Designing a minibinder against a DUF6876 protein

The target is a DUF6876 domain-containing protein from Acetobacter orientalis. Its site is a helical surface bordered by strands and loops, facing a 66-residue, three-helix binder.

Target sequence: MIKLNELAQYTGSEHFYLYNGNLVLTDGIRYLMDNGCAWLIDIIVSVRGLPAIQAEDFEAWTLTVDLETHTAKVIATDGDKGDGAVTLYRQNIEYTDCPVKELKLYVSREGHRKTIMLNSEY

Starting binder: QKLKTQLEIKQELKEEVKKKYGAKAYMKGFNKVHKEMFDKGIINLLDNEEEKELKKELIEEYIKKQ

This is the structural model for those sequences.
Amino acid sequence: MIKLNELAQYTGSEHFYLYNGNLVLTDGIRYLMDNGCAWLIDIIVSVRGLPAIQAEDFEAWTLTVDLETHTAKVIATDGDKGDGAVTLYRQNIEYTDCPVKELKLYVSREGHRKTIMLNSEY
Amino acid sequence: QKLKTQLEIKQELKEEVKKKYGAKAYMKGFNKVHKEMFDKGIINLLDNEEEKELKKELIEEYIKKQ
């Protein structure tokens, strides 16, 4: 399970893990996958083929969790280029035991691949 | 015939398992199985339909052992 004190330690990444030919994961994202949030990374992977996603060099992903109902919402935006953020993708999550109210992730194009990272690792 | 997108295939897996076992069981099974498949390096060896079918089998096995 995710612990906030452990999550806060990911402020940069020493290792990078190839997910596939187009995606790279940071240490913080491996921590999420190892601690009950592999499903979230799979959602980010699932939308790589959407034109709105392919057009962006930067994506801001927010998971918002209702800890009382164990439901959540995930939203991806272009990160507010000055005129407000444009929503690229959204999905309601029927069940999660994620123990924190909010996770913020970035996906950033770096060369030929995109890297998924915690906002604290940017 | 049109090919299914990655998103559609992943949604199918989710709905097929949820319909039979519920959303909670699906999520717990998915987290366990996906992590194991990623750690073993087999995600990259499968096309999307192969991944779906193997993942469905392993998730259902996990759920049944609980």
């Amino acid at each position: 399970m995710i612990k906030l004190n452990e999550l806060a330690q990911y402020t940069g990444s020493e290792h990078f893990y190839l997910y596939n030919g187009n995606l790279v994961l940071t240490d913080g994202i491996r921590y999420l996958m190892d601690n009950g949030c592999a499903w979230l990374i799979d959602i980010i992977v699932s939308v790589r083929g959407l034109p709105a996603i392919q057009a962006e060099d930067f994506e801001a992903w927010t998971l918002t969790v209702d800890l009382e109902t164990h439901t959540a919402k995930v939203i991806a935006t272009d990160g507010d280029k000055g005129d407000g953020a444009v929503t690229l993708y959204r999905q309601n999550i029927e069940y999660t035991d994620c123990p924190v109210k909010e996770l913020k992730l970035y996906v950033s194009r770096e060369g030929h691949r995109k890297t998924i990272m915690l906002n604290s690792e940017y | 015939q049109k090919l299914k997108t990655q998103l559609e295939i992943k949604q199918e897996l989710k709905e097929e398992v949820k319909k039979k076992y519920g959303a909670k069981a699906y999520m717990k099974g998915f987290n366990k199985v996906h992590k194991e498949m990623f750690d073993k390096g087999i995600i990259n060896l499968l096309d999307n339909e192969e991944e779906k079918e193997l993942k469905k089998e392993l998730i259902e096995e996990y759920i049944k052992k609980q």

The site centers on target Trp39 and Asp42, flanked by Tyr19 and Arg30 and by a loop carrying Glu94, Tyr95 and Asp97. All structures and binding changes here are computed, with no measurement to confirm them. Each round makes two swaps in the best binder so far, the working design.

Round 1. The swaps are p.Ala23Arg and p.Lys24Leu in helix 2. The alanine grazes target Glu94 and Tyr95, and the lysine rests against that tyrosine. The pair is expected to hurt badly. No reliable complex emerges, perhaps because arginine crowds the target loop.

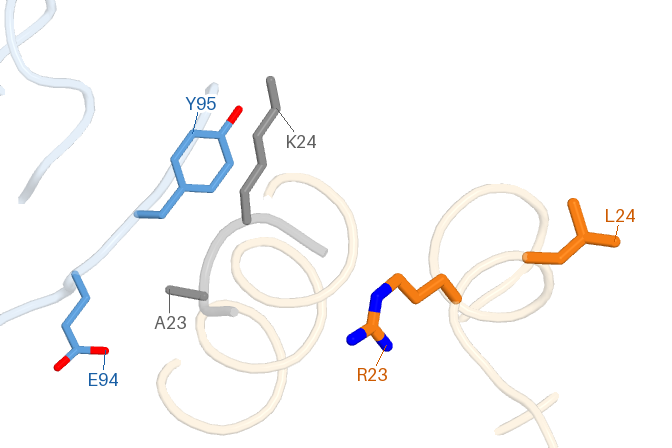
Swaps p.Ala23Arg and p.Lys24Leu on the earlier pose near target Glu94 and Tyr95, with old side chains gray, new ones orange and target residues blue. Each close-up shows one of several predicted models, with close polar atoms joined by dashes; the discussion ignores those that don't recur across predictions.

Round 2. Next, p.Gln6Met replaces a helix 1 glutamine touching target Val45 and Ser46, while p.Lys24Val replaces the lysine against target Tyr95. Predicted binding is about unchanged, and neither is kept. Both newcomers retain those contacts, suggesting that neither polar tip is essential.

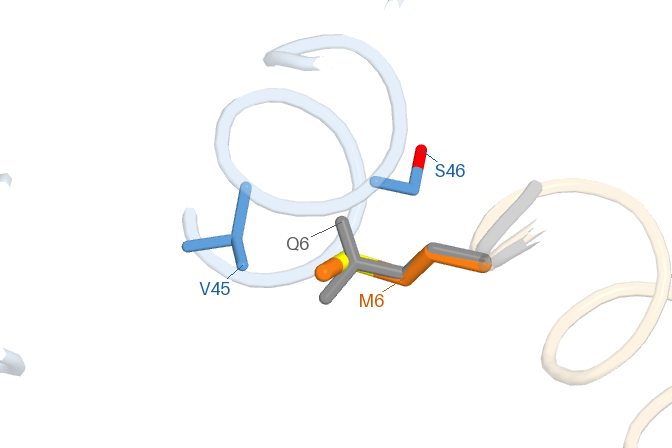
Swap p.Gln6Met beside target Val45 and Ser46.

Round 3. Here p.Ala23Gly, beside the target loop, accompanies p.Asp39Ala. That helix 2 aspartate forms a salt bridge with target Arg30, near the like-charged target Asp34. Together they are expected to hurt greatly. The binder cannot be placed confidently; glycine may loosen the helix, and alanine cannot supply the bridge.

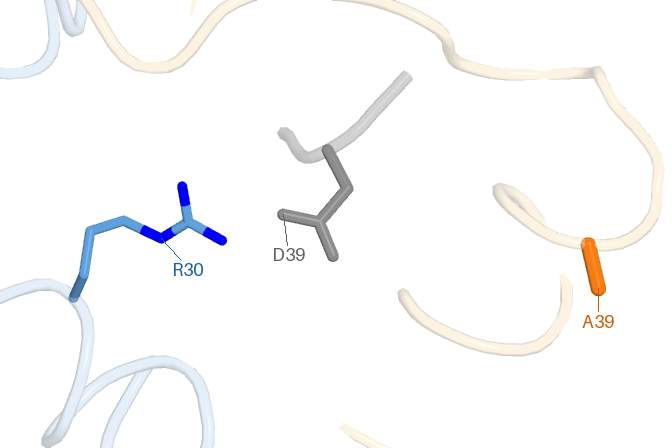
Swap p.Asp39Ala on the earlier pose, near target Arg30.

Round 4. The same alanine gets p.Ala23Leu, alongside p.Phe38Val in helix 2, where the ring nestles among target Tyr19, Leu25, Arg30 and Met33. This is expected to hurt severely. The binding geometry becomes uncertain, plausibly because valine is too small to cover that patch.

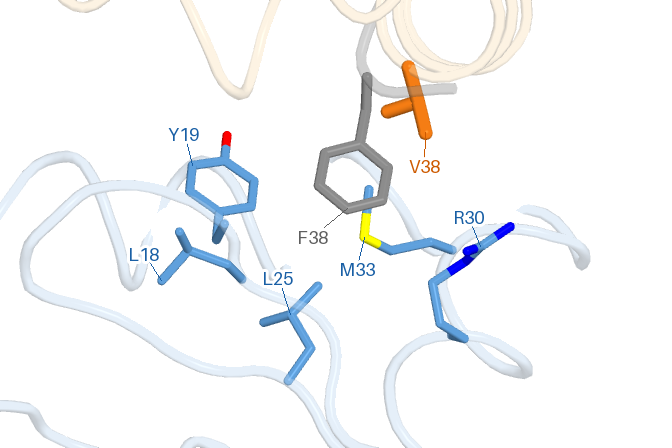
Swap p.Phe38Val on the earlier pose, among target Tyr19, Leu25, Arg30 and Met33.

Round 5. With p.Gln6Ala, at the contact with target Val45 and Ser46, comes p.Met27Gln, where helix 2 meets target Trp39 and Tyr95. Little difference is predicted, so the working design stays. Binder Gln27 adds hydrogen bonds to target Thr96 and the Tyr95 backbone, while binder Ala6 only brushes target Ser46, which binder Leu7 now touches. Gains and losses may cancel.

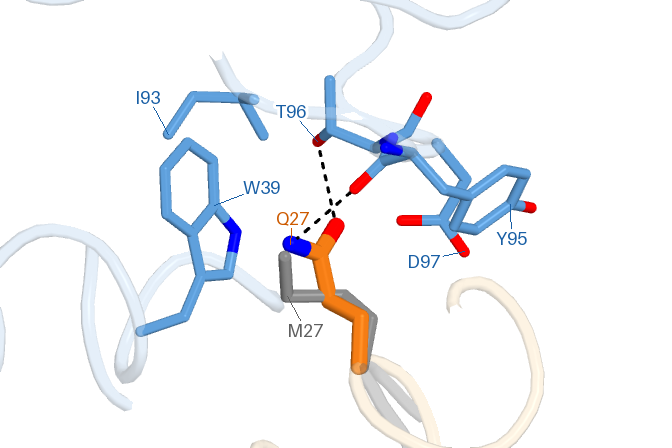
Swap p.Met27Gln with target Trp39, Tyr95 and Thr96.

Round 6. The glutamine against target Val45 and Ser46 gets p.Gln6Leu, and p.Leu54Lys changes a helix 3 residue with no lasting target contact. The combination is expected to hurt. Binder Leu6 touches only target Ser46, and binder Asn44 loses its hydrogen bond to the target Tyr19 backbone. The lysine stays off the interface but might disturb the binder's fold.

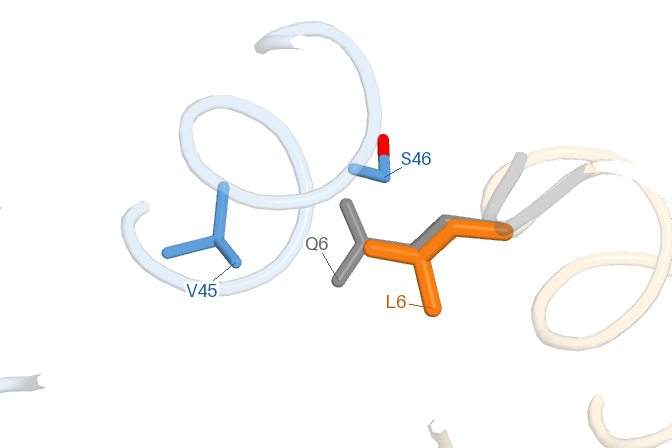
Swap p.Gln6Leu beside target Val45 and Ser46.

Round 7. In helix 2, p.Ala23Val enlarges the residue grazing target Glu94 and Tyr95, and p.Phe30Leu replaces a ring against target Trp39 and Asp42. These are expected to help, and both enter the working design. Leucine keeps the ring's partners, while valine settles against target Glu94, which gains a salt bridge from binder Lys14. A snugger fit may outweigh the contacts lost elsewhere.

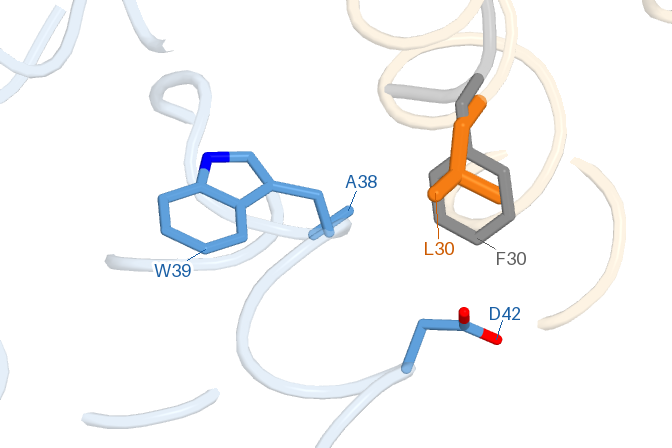
Swap p.Phe30Leu with target Ala38, Trp39 and Asp42.

Round 8. Now p.Val23Thr alters the contact with target Glu94, and p.Asp39Gln replaces the partner of target Arg30. They are expected to hurt sharply. No dependable arrangement is found. Threonine is shaped like valine, so its polarity or the missing salt bridge may be responsible.

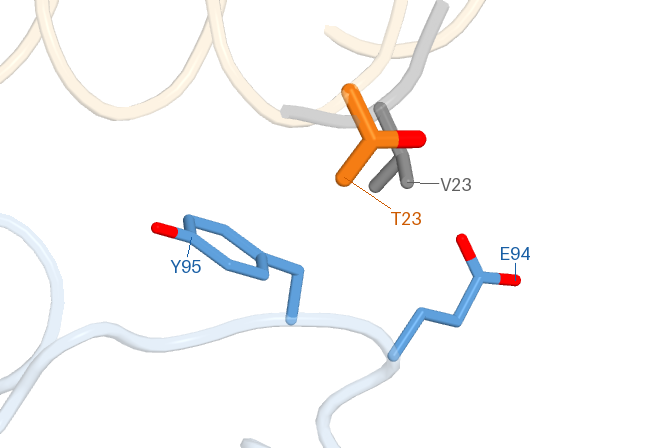
Swap p.Val23Thr near target Glu94 and Tyr95.

Round 9. Helix 1 receives p.Lys10Glu and p.Lys18Phe. The first lysine lies against target Asp42, Ile43 and Ser46; the second pairs with target Glu94. The change is expected to hurt. Glutamate puts negative charge beside target Asp42, and phenylalanine finds no stable partner, suggesting that these acids prefer positive neighbors.

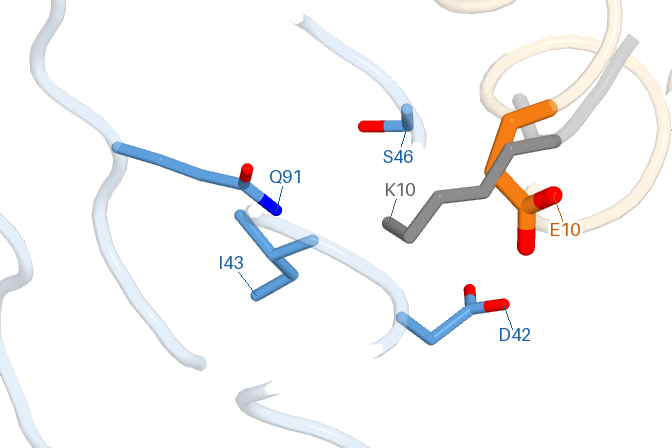
Swap p.Lys10Glu with target Asp42, Ile43 and Ser46.

Round 10. Helix 2 receives p.Asn31Met and p.Lys35Trp. The asparagine hydrogen-bonds to the target backbone at Gly36, Ala38 and Trp39, and the lysine bridges to target Asp34. Replacing them is expected to hurt greatly. No convincing complex forms, probably because these hydrophobic side chains cannot reproduce that polar network.

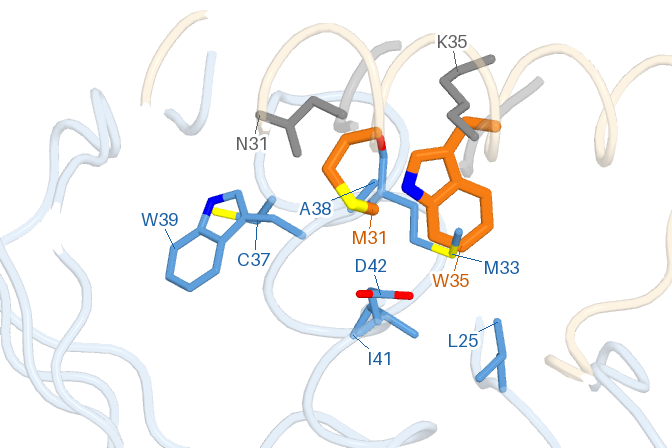
Swaps p.Asn31Met and p.Lys35Trp on the earlier pose, near target Met33, Ala38 and Trp39.

Round 11. This round combines p.Lys10Arg, facing target Asp42, Ile43 and Ser46, with p.Leu30His, facing target Trp39 and Asp42. It is expected to hurt badly. Both newcomers gain polar bonds to target Asp42, yet binder loop residues Ile43 and Asn44 lose their packing against target Tyr19 and Asn20. The new bonds may not repay that loss or the cost of burying histidine.

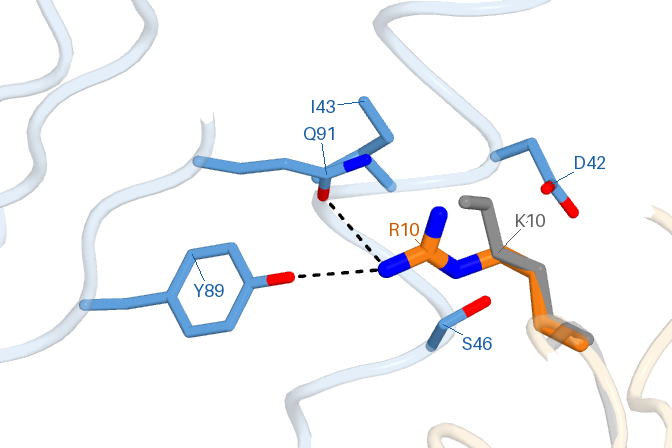
Swap p.Lys10Arg with target Asp42, Ser46 and Gln91.

Round 12. Here p.Lys18Tyr replaces a salt bridge partner of target Glu94, and p.Asn44His changes the loop residue touching target Asn20. The two are expected to hurt severely. Histidine keeps that contact, while tyrosine offers target Glu94 only a hydrogen bond. Lost charge pairing may contribute, though the contacts hardly explain so large a drop.

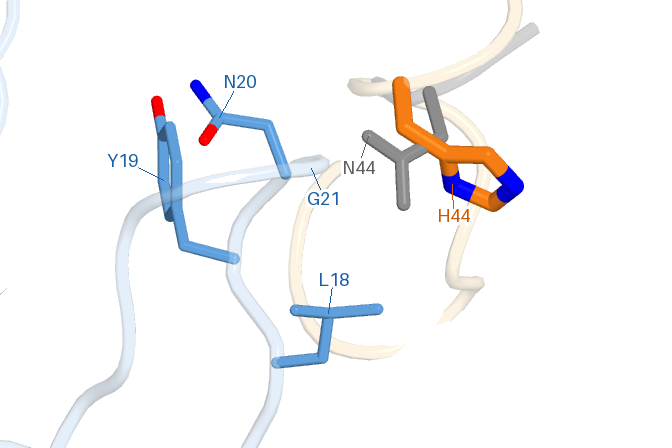
Swap p.Asn44His beside target Tyr19 and Asn20.

Round 13. The swaps are p.Leu7Trp and p.Val23Leu. The helix 1 leucine touches target Leu50 and Tyr89 and shares a backbone hydrogen bond with target Ser46; the valine meets target Glu94. Enlarging both is expected to hurt greatly. The binder's placement becomes unreliable, possibly through crowding at either spot.

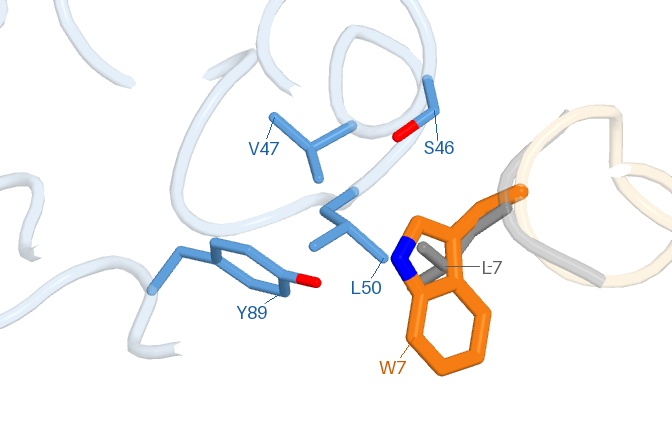
Swap p.Leu7Trp on the earlier pose, near target Ser46, Leu50 and Tyr89.

Round 14. The partners of target Glu94 and Asn20 get p.Lys18Arg and p.Asn44Trp, respectively. This pair is expected to hurt sharply, leaving no trustworthy pose. Since arginine preserves the charge, the bulky tryptophan in the loop is a reasonable but unproven suspect.

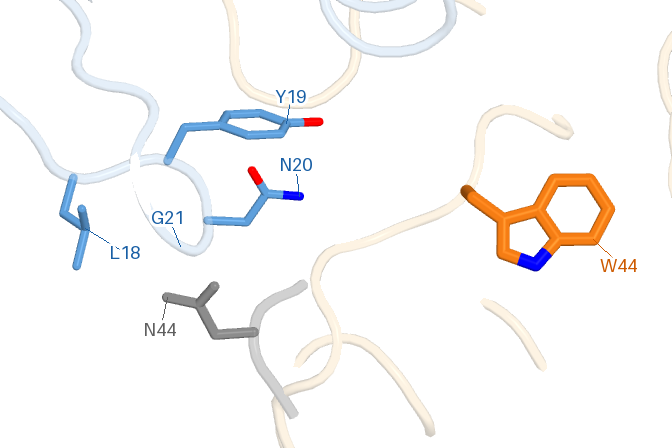
Swap p.Asn44Trp on the earlier pose, beside target Tyr19 and Asn20.

Round 15. In helix 1, p.Lys14Glu reverses a charge paired with target Glu94; in helix 2, p.Lys28Arg replaces a lysine now only skimming target Tyr95 and Asp97. The pair is expected to help and is carried forward. Arginine hydrogen-bonds to target Tyr95 and forms a salt bridge with target Asp97, which may outweigh the new glutamate's repulsion from target Glu94.

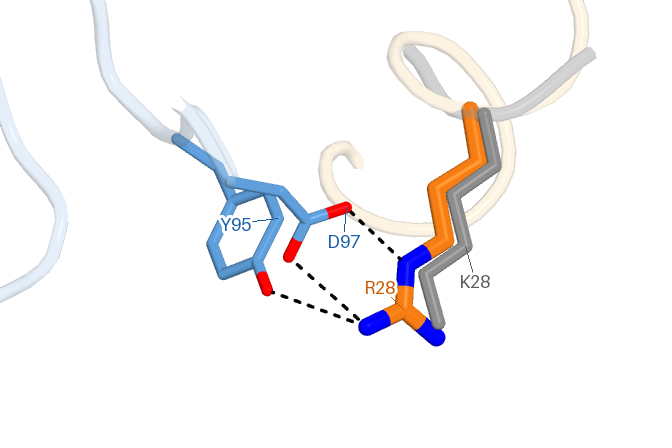
Swap p.Lys28Arg with target Tyr95 and Asp97.

Round 16. Next come p.Gln6His, against target Ser46, and p.Met27Asn, against target Trp39 and Tyr95. Together they are expected to help, and both are kept. Those contacts persist, asparagine hydrogen-bonds to the target Tyr95 backbone, and binder Asn31 and His34 gain packing. Glutamine made that bond in round 5 without a net benefit, so the shorter side chain or the accompanying histidine may matter.

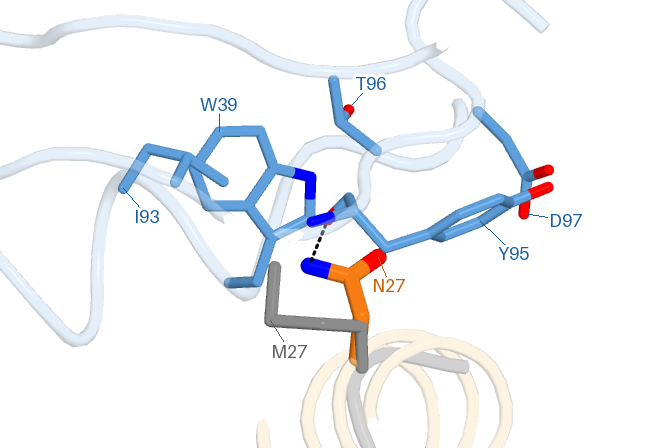
Swap p.Met27Asn with target Trp39 and Tyr95.

Round 17. Helix 1 gets p.His6Leu, at the contact with target Ser46, and p.Glu14Ala, where glutamate just reaches target Gln91. This is expected to hurt badly. Leucine adds contact with target Val45 and alanine has no steady partner, while binder Asn31 and His34 lose some packing. A shift in the binder's seating could be the cause.

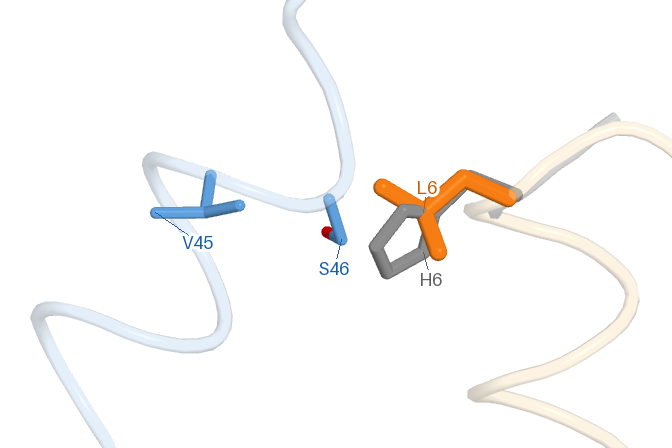
Swap p.His6Leu beside target Val45 and Ser46.

The best design comes from round 16 and carries p.Gln6His, p.Lys14Glu, p.Ala23Val, p.Met27Asn, p.Lys28Arg and p.Phe30Leu. It is predicted to bind far better than the start, with a confidently modelled interface.

Final binder: QKLKTHLEIKQELEEEVKKKYGVKAYNRGLNKVHKEMFDKGIINLLDNEEEKELKKELIEEYIKKQ

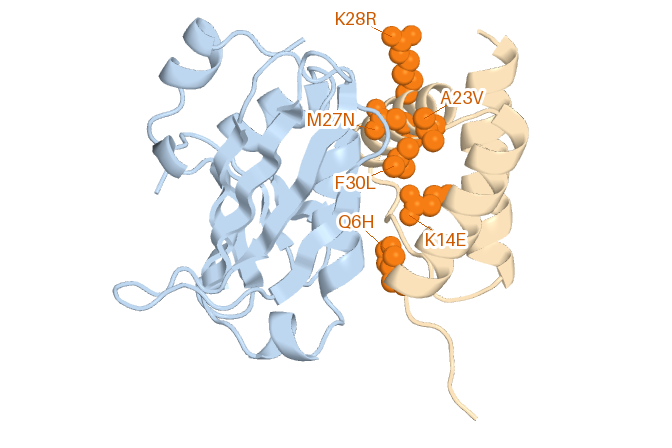
The final complex, with the target pale blue, the binder pale orange and changed side chains as orange spheres.

The predictions favor an interface carried by helix 2, although paired swaps leave individual contributions uncertain. They favor binder Asn31 bonding to the target backbone, binder His34 and aromatic Phe38 against target Tyr19 and Met33, and hydrophobic binder Leu30 against target Trp39. Facing the target's acidic loop, the preferred binder residues are compact Val23, a short amide at 27 and Arg28. Charge pairs complete the interface: binder Lys10, Lys18, Lys35 and Asp39 meet target Asp42, Glu94, Asp34 and Arg30, respectively.

The same predictions argue against breaking those pairs, shrinking binder Phe38, or giving the binder leucine at 6 or tryptophan at 7 or 44. Binder position 23 looks especially selective, since every variant with glycine, threonine, leucine or arginine there is expected to bind far worse. Extra polar bonds appear worthwhile only when the rest of the interface stays seated.